# Sequence changes in a minibinder against a GatB/YqeY domain-containing protein

The surface that the binder covers on its target, a GatB/YqeY domain-containing protein from Pseudovibrio, is almost entirely helical. It mixes nonpolar alanine, leucine and methionine side chains with charged arginines, lysines and glutamates.

The target sequence is: MLRDKISNALKAAQEDKSKRRAATLRLISAAIMDRDIAAREQGRDGLSDEELMTLLQTMLGQREQEGAHCEACGKIELAAQERDEADMIREFLPSQLSEYEMKLVCQTVVECVEARGLRDMGRCMAELKVRYPGQMDFAKASCLVKQMLRAPQ

The starting design, a 67-residue minibinder, is: SDAAARAITERRLRELVAVMNLYLAGDPDAREEMPDMARDILAVDPDIAAPELDEAFEEFRRELRRR

Co-folded model of the target and the binder:
């Protein structure tokens, strides 16, 4: 279970006195708790592993975007901090597809499921999640697929 | 730019509040990280961050007294 892997890693970081690692893992734990509370208010037992991977993807994307922005503005120490946190989050995810690779696999899935219009979005996204669990930001992938399904063939 | 500093400050403030809530939910070690988090938020832009940090810690202290 991914939840247990994160919890065990936090305990290990505390015992190793790895302050930055423990701080990042506690940020992840706090985000999980917030989402678990929301899920239980809807009658669920908490986040599934798939939902947890989606949460980690969101946290990763925020750091990548904001780290790049810091670097462009010359805030090199802040950019390094964002990169270090992103690297730790990435440890709990499979290898990430590049933006180019993500576009290629989105196009492939659209073709493979023979999607023709926006009514097929659900089938495309379900197939992407089956083939590439935790390997991309599915909010970005959804935008790409939507564009592909709107464009003339 | 100033928009970038505001966005990072806002994200890090939300994360600090989430850690405060983790402490209130029973993780005592969460409190030890708050000073370093506050320092990191101030490092982005003290003028943007300081009043929002003061407000966040005032609310946190208020929540602690309710218990």
């Amino acid at each position: 279970m991914l939840r247990d892997k994160i919890s065990n890693a936090l305990k290990a970081a505390q015992e190793d006195k790895s302050k930055r690692r423990a701080a990042t893992l506690r940020l992840i734990s706090a985000a999980i708790m917030d989402r678990d509370i929301a899920a239980r208010e809807q009658g669920r037992d908490g986040l599934s592993d798939e939902e947890l991977m989606t949460l980690l993807q969101t946290m990763l994307g925020q750091r990548e975007q904001e780290g790049a922005h810091c670097e462009a503005c010359g805030k090199i120490e802040l950019a390094a901090q964002e990169r270090d946190e992103a690297d730790m989050i990435r440890e709990f995810l499979p290898s990430q597809l590049s933006e180019y690779e993500m576009k290629l696999v989105c196009q492939t899935v659209v073709e493979c499921v023979e999607a023709r219009g926006l009514r097929d979005m659900g089938r495309c996204m379900a197939e992407l999640k089956v083939r590439y669990p935790g390997q991309m930001d599915f909010a970005k992938a959804s935008c790409l697929v939507k564009q592909m399904l709107r464009a003339p063939q | 730019s100033d928009a970038a500093a505001r966005a990072i400050t806002e994200r890090r403030l939300r994360e600090l509040v989430a850690v405060m809530n983790l402490y209130l939910a029973g993780d005592p070690d969460a409190r030890e990280e708050m000073p370093d988090m506050a320092r990191d938020i101030l490092a982005v832009d003290p003028d943007i961050a300081a009043p929002e940090l003061d407000e966040a810690f005032e609310e946190f202290r208020r929540e602690l007294r309710r218990r």

All structures here, and the effects of all mutations, are computed rather than measured. Each candidate carries one mutation of the running best, which at first is the starting design.

1. What happens to affinity for the target when D27->G is introduced into the binder? Predicted affinity falls. D27 sits in a binder loop and forms a salt bridge with the target's R26. The candidate cannot be placed reliably on the target, but glycine has no charge to offer, so losing that pairing is a plausible cause. The starting design remains the running best.

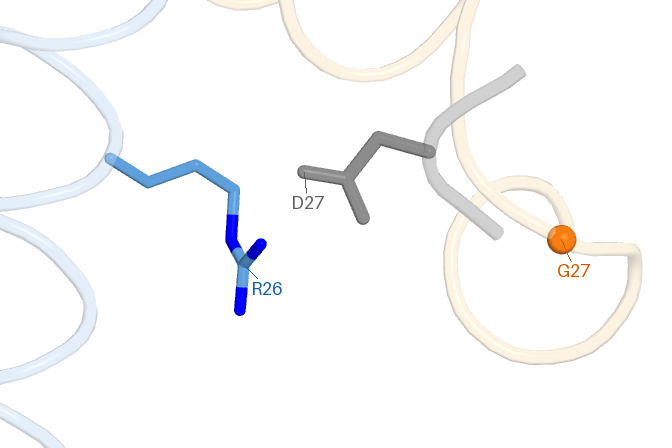
D27->G is overlaid on the earlier design's pose beside target R26, with the old side chain gray, the new residue orange and the target's residues blue. These views use one predicted model apiece and draw its polar contacts as dashes; only those that persist from model to model count as bonds in the text.

2. What is the net effect on binding when the running best is altered to give the R11->P variant? A large net loss is predicted. From helix 1, R11 lies against the target's Q62, R63 and E66 and forms salt bridges with E66 and E82. No dependable pose emerges for the candidate. Proline removes the charge and tends to break helices, and either could explain the loss.

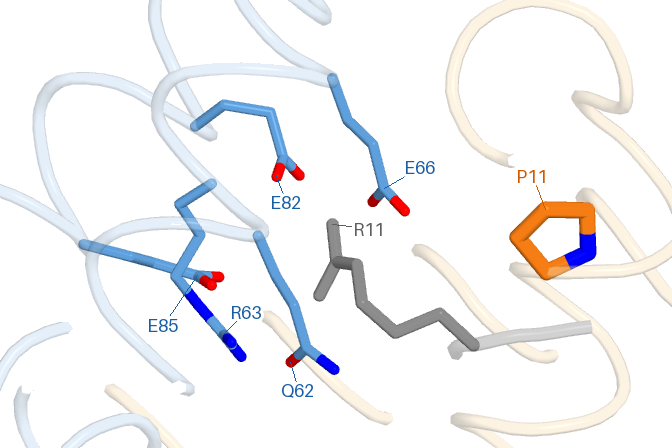
R11->P is laid onto the earlier pose, with target Q62, R63, E66, E82 and E85.

3. Does A25->G reduce the binder's affinity for the target? Yes, predicted affinity decreases. The methyl group of A25, in helix 1, rests against the target's M33. Where the candidate sits is uncertain, but glycine lacks that methyl and makes helices more flexible, so both packing and helix stability may suffer.

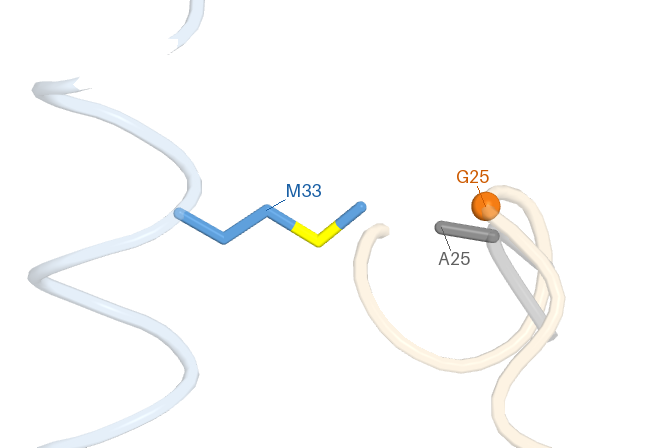
A25->G is shown next to target M33.

4. What happens to binding of the target when the binder carries R12->N? Binding is expected to deteriorate sharply. R12, in helix 1, makes a hydrogen bond to the target's Q81 and a salt bridge with its E82. The new contacts cannot be assigned with confidence, though a short, neutral asparagine presumably cannot replace the arginine's reach and charge.

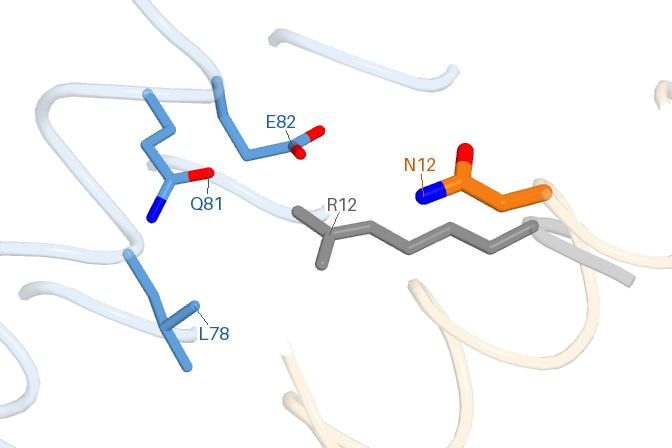
R12->N is shown with target L78, Q81 and E82.

5. Will the target be bound less tightly after D40->S? No, much more tightly, according to the prediction. In helix 2, serine keeps the hydrogen bond that aspartate makes to the target's Q81. Elsewhere, binder V19 meets target L27 as binder M37 leaves it, binder A43 meets target L78, and binder D29 gains a salt bridge with target R26. Removing a negative charge near the target's E82 and E85 may ease repulsion and let the helices settle. This candidate becomes the running best, and S40 is carried forward.

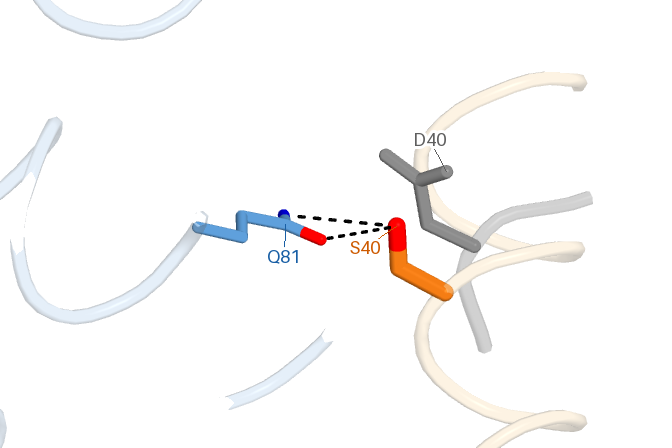
D40->S is shown beside target Q81.

6. What happens to affinity when S40->R is introduced? Predicted affinity holds about steady. Arginine trades the hydrogen bond to target Q81 for a salt bridge with target E85, but also approaches the target's positive R20. Binder I8 and R12 gain contacts while A18, V19 and D29 lose some, so the changes may cancel. That both serine and arginine serve here suggests that the absence of negative charge is what matters. The running best keeps S40.

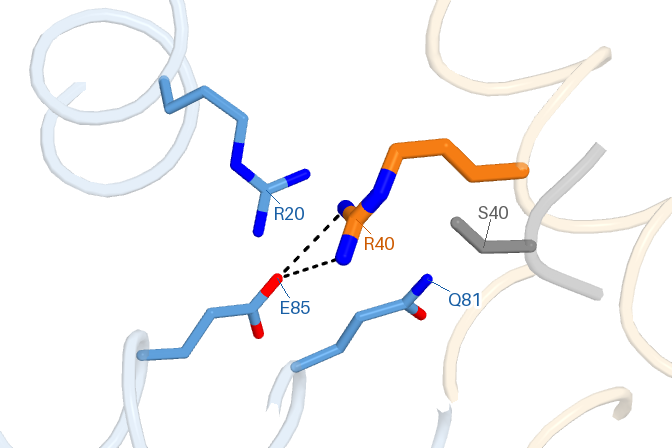
S40->R is shown among target R20, Q81 and E85.

7. What is the net effect on binding of E15->V? The computed result is a large net loss. E15, in helix 1, lies against the target's L27 and pairs its carboxylate with the target's R63. The candidate has no trustworthy placement. Valine is nonpolar enough for a leucine neighbour, so the likelier problems are its missing charge, short reach and poorer fit in a helix.

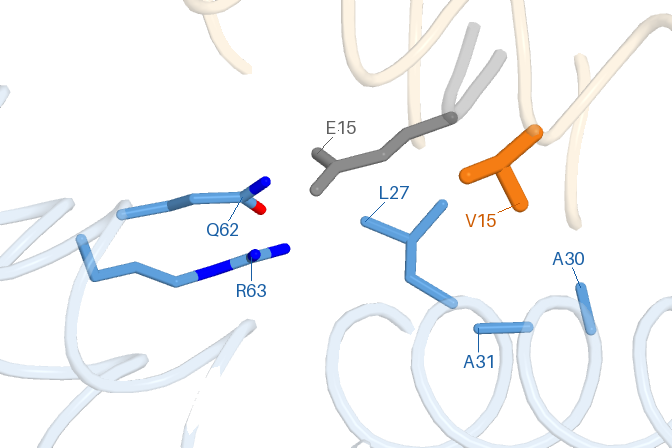
E15->V is shown with target L27, A30, A31, Q62 and R63.

8. Does E33->F reduce the binder's affinity for the target? Yes, modelled affinity decreases greatly. E33, in helix 2, contacts the target's A23 and R26 and forms a salt bridge with the latter. How the candidate would dock is unresolved, but a bulky, uncharged ring cannot make that bridge and may crowd the site.

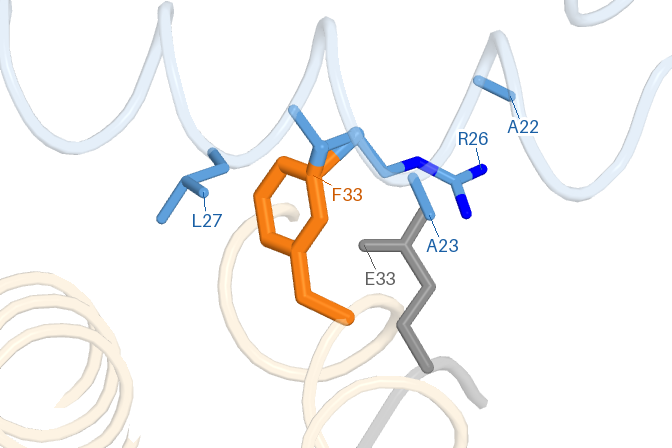
E33->F is shown with target A22, A23, R26 and L27.

9. What happens to binding when the binder carries E15->W? Predicted binding deteriorates severely. Tryptophan could in principle cover the target's L27, as glutamate does, but it cannot form the salt bridge with target R63, and no reliable complex results. With both a small and a large nonpolar residue faring badly, the negative charge is probably what this position needs.

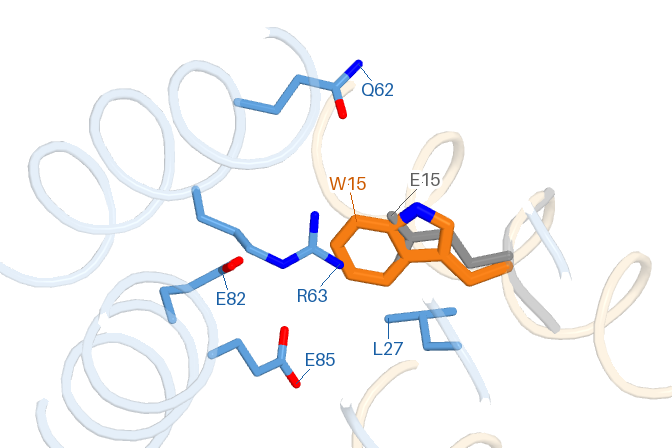
E15->W is overlaid on the earlier pose, with target L27, Q62, R63, E82 and E85.

10. Will the target be bound less tightly after V44->D? Yes, far less tightly, by prediction. V44, in helix 2, has a backbone hydrogen bond with K75 in a target loop. That bond need not depend on the side chain, and the candidate's pose is uncertain, so the contacts do not explain the loss. One possibility is that a carboxylate sits poorly near the target's nonpolar L78 and acidic E77.

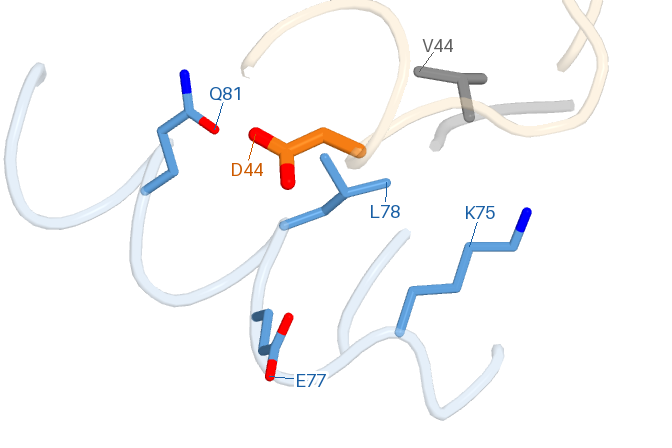
V44->D is laid onto the earlier pose, with target K75, E77, L78 and Q81.

11. What happens to affinity when D27->R is introduced into the binder? Computed affinity falls steeply. The loop aspartate that pairs with the target's R26 gives way to a side chain of the same charge as that arginine. No firm placement is available, but turning an attraction into a repulsion is a reasonable explanation.

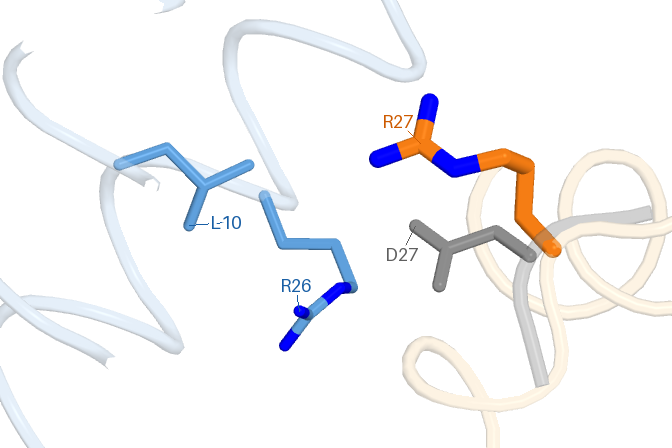
D27->R is superimposed on the earlier pose, with target L10 and R26.

12. What is the net effect on binding when the running best takes on A25->L? A large net loss is expected. Leucine still touches the target's M33, as alanine does, but binder V19 loses its contact with target L27. The larger side chain may prop helix 1 away from the surface. Since glycine also scores as a loss here, alanine seems to be about the size that fits.

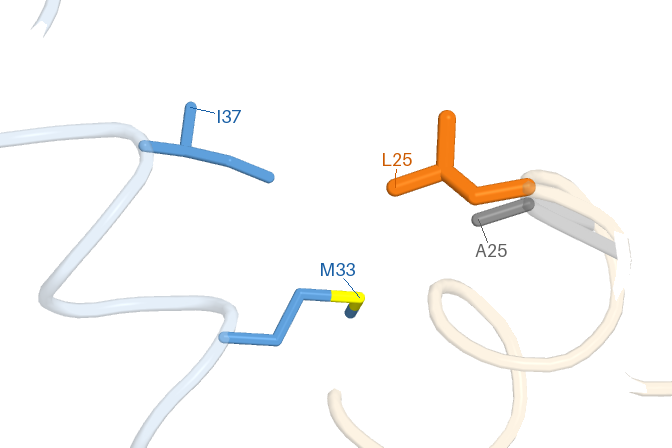
A25->L is shown with target M33 and I37.

13. Does S1->N reduce the binder's affinity for the target? No, predicted affinity seems steady. The binder's first residue lies outside the helices and only grazes the target's H69, whether it is serine or asparagine. Exchanging small polar residues at this edge probably matters little, and the running best keeps S1.

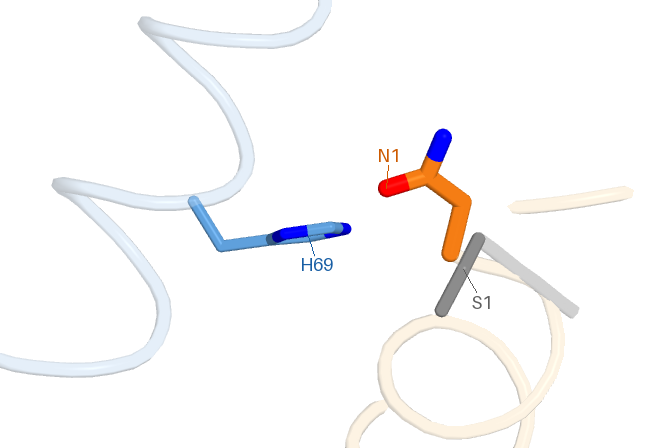
S1->N is shown near target H69.

14. What happens to binding when the binder carries D27->G, now alongside S40? Binding is predicted to deteriorate greatly. Glycine again removes the carboxylate that pairs with the target's R26, and again the candidate cannot be positioned with confidence. Serine at position 40 apparently does not make the loop aspartate dispensable.

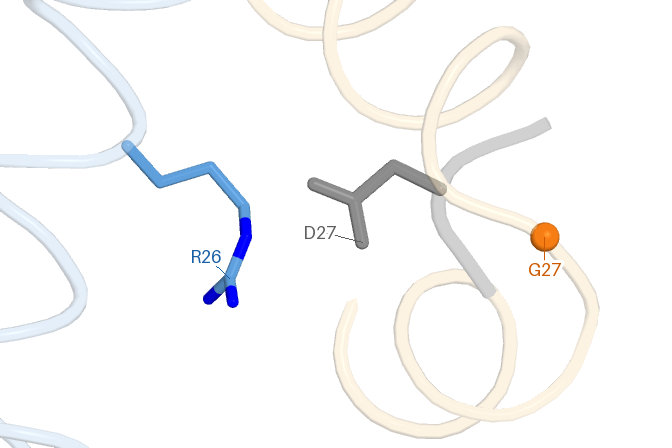
D27->G is overlaid on the earlier pose beside target R26.

15. Will the target be bound less tightly after A30->V in the binder? Yes, the modelled binding is far weaker. The binder's A30, in helix 2, only brushes the target's R26, and the candidate yields no credible pose, so the contacts alone do not account for this. Branched valine might crowd that arginine or destabilize the binder's helix.

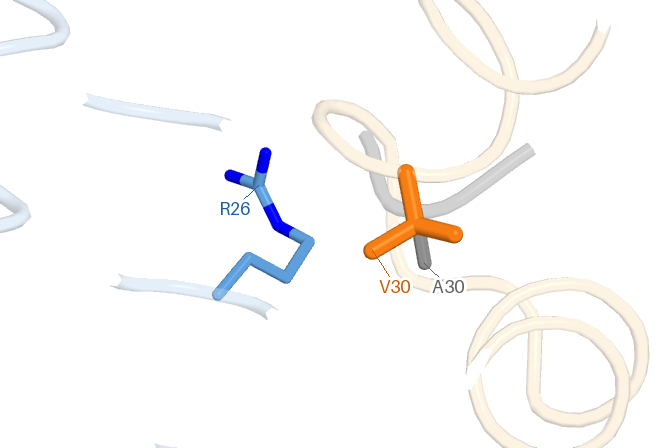
Binder A30->V is laid onto the earlier pose beside target R26.

16. What happens to affinity when E33->D is introduced? Predicted affinity rises substantially. Aspartate keeps the contact with target A23 and the salt bridge with target R26, but no longer lies along that arginine. Binder D27 and D29 also lose their salt bridges to R26, so the contacts offer no simple explanation for the gain. Perhaps the shorter, less flexible side chain holds its charge in a better position. This candidate becomes the running best, carrying both D33 and S40.

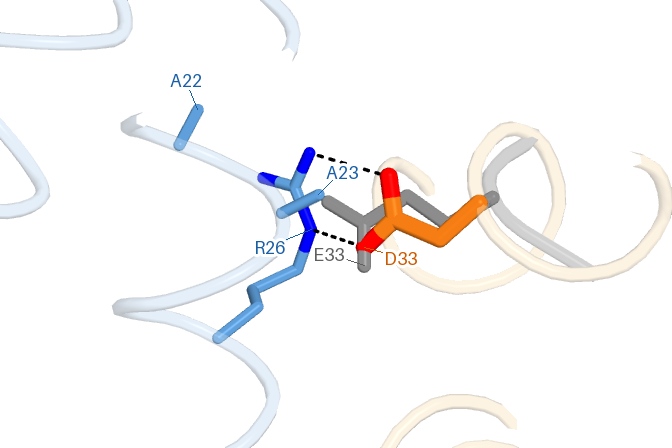
E33->D is shown with target A22, A23 and R26.

17. What is the net effect on binding of D33->Q? The prediction is a large net loss. Glutamine rests against the target's A23 and R26 and hydrogen bonds to the A23 backbone, but aspartate's salt bridge with R26 is gone. Binder V19 also parts from target L27, and binder D36 loses a salt bridge with target K19. A neutral hydrogen bond appears to be a poor substitute for the charge pair.

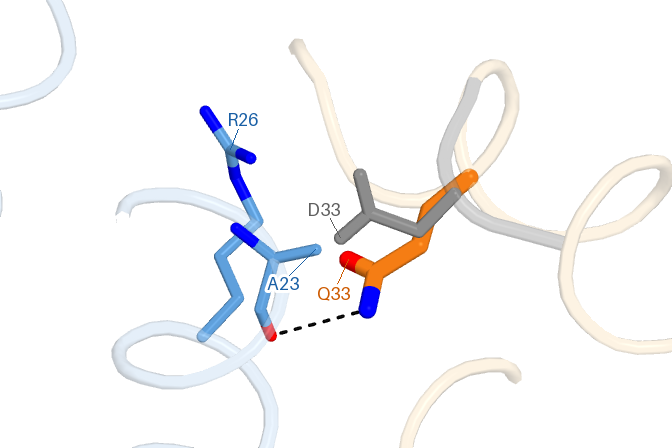
D33->Q is shown with target A23 and R26.

18. Does R12->V reduce the binder's affinity for the target? Yes, computed affinity decreases sharply. In the running best, R12 forms a salt bridge with the target's E82, whereas the valine's contacts remain undetermined. Polar asparagine and nonpolar valine both do badly here, which points to a need for arginine's length, its positive charge or both.

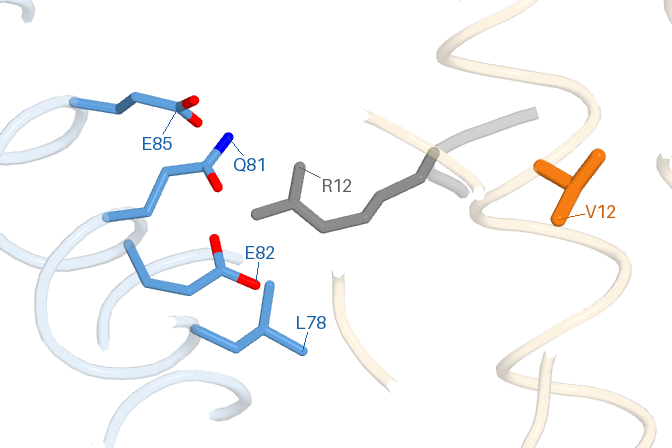
R12->V is superimposed on the earlier pose, with target L78, Q81, E82 and E85.

19. What happens to binding when the binder carries D33->R? Binding is expected to deteriorate severely. A short acid that touches target A23 and pairs with target R26 becomes a long, positive side chain. The bound arrangement is unclear, but repulsion from the target's R26, and perhaps its K19 and R20, is a likely cause. The running best keeps D33.

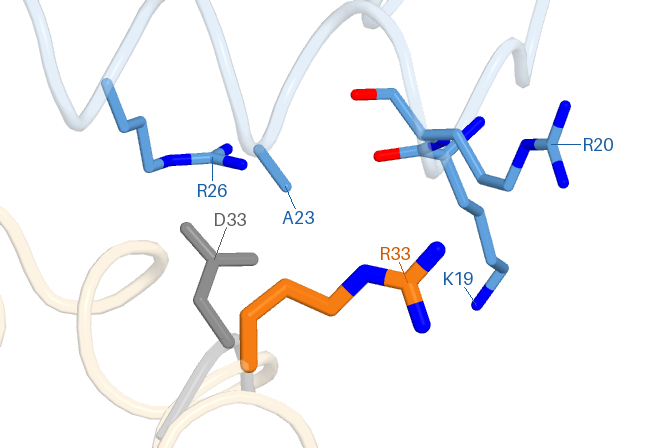
D33->R is shown with target K19, R20, A23 and R26.

The best design overall carries D40->S and E33->D. It has a confidently modelled interface and is predicted to bind far better than the starting design.

Its sequence is: SDAAARAITERRLRELVAVMNLYLAGDPDAREDMPDMARSILAVDPDIAAPELDEAFEEFRRELRRR

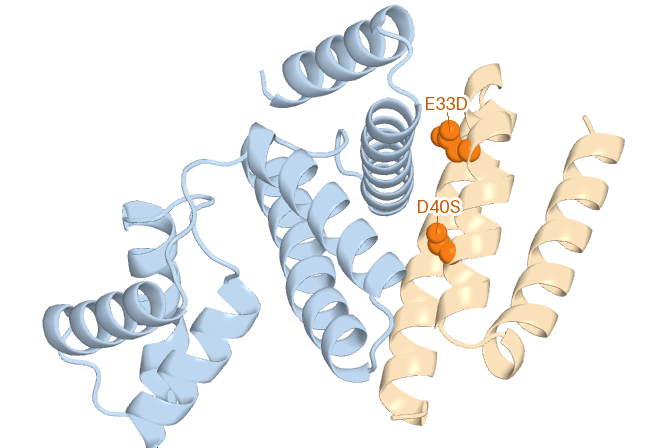
The whole final complex is shown with the target pale blue, the binder pale orange and the side chains that differ from the start, D33 and S40, as orange spheres.

The predictions favor a binder that matches the target's charges patch by patch. On helix 1, R11 and R12 supply long, positive side chains to the acidic patch formed by target E66 and E82, while E15 supplies an acid for target R63. On helix 2, position 33 needs an acid facing target R26, with aspartate much preferred to glutamate, and D36 pairs with target K19. The binder's D27 is also worth keeping, although it is tested only alongside E33 and its salt bridge is absent from the best design.

Nonpolar contacts come from binder A18, V19, L22 and A25 over the target's L27, A30 and M33, from binder A4 and I8 at target H69, and from binder V44 at target L78. Of these, only positions 25 and 44 are varied, and the predictions favor alanine and valine respectively. At binder position 40, serine or arginine is preferred to aspartate.

In the binder, the predictions argue against removing or reversing the paired charges, placing proline at position 11, shrinking or enlarging A25, putting valine at position 30, and using aspartate at position 40 or 44.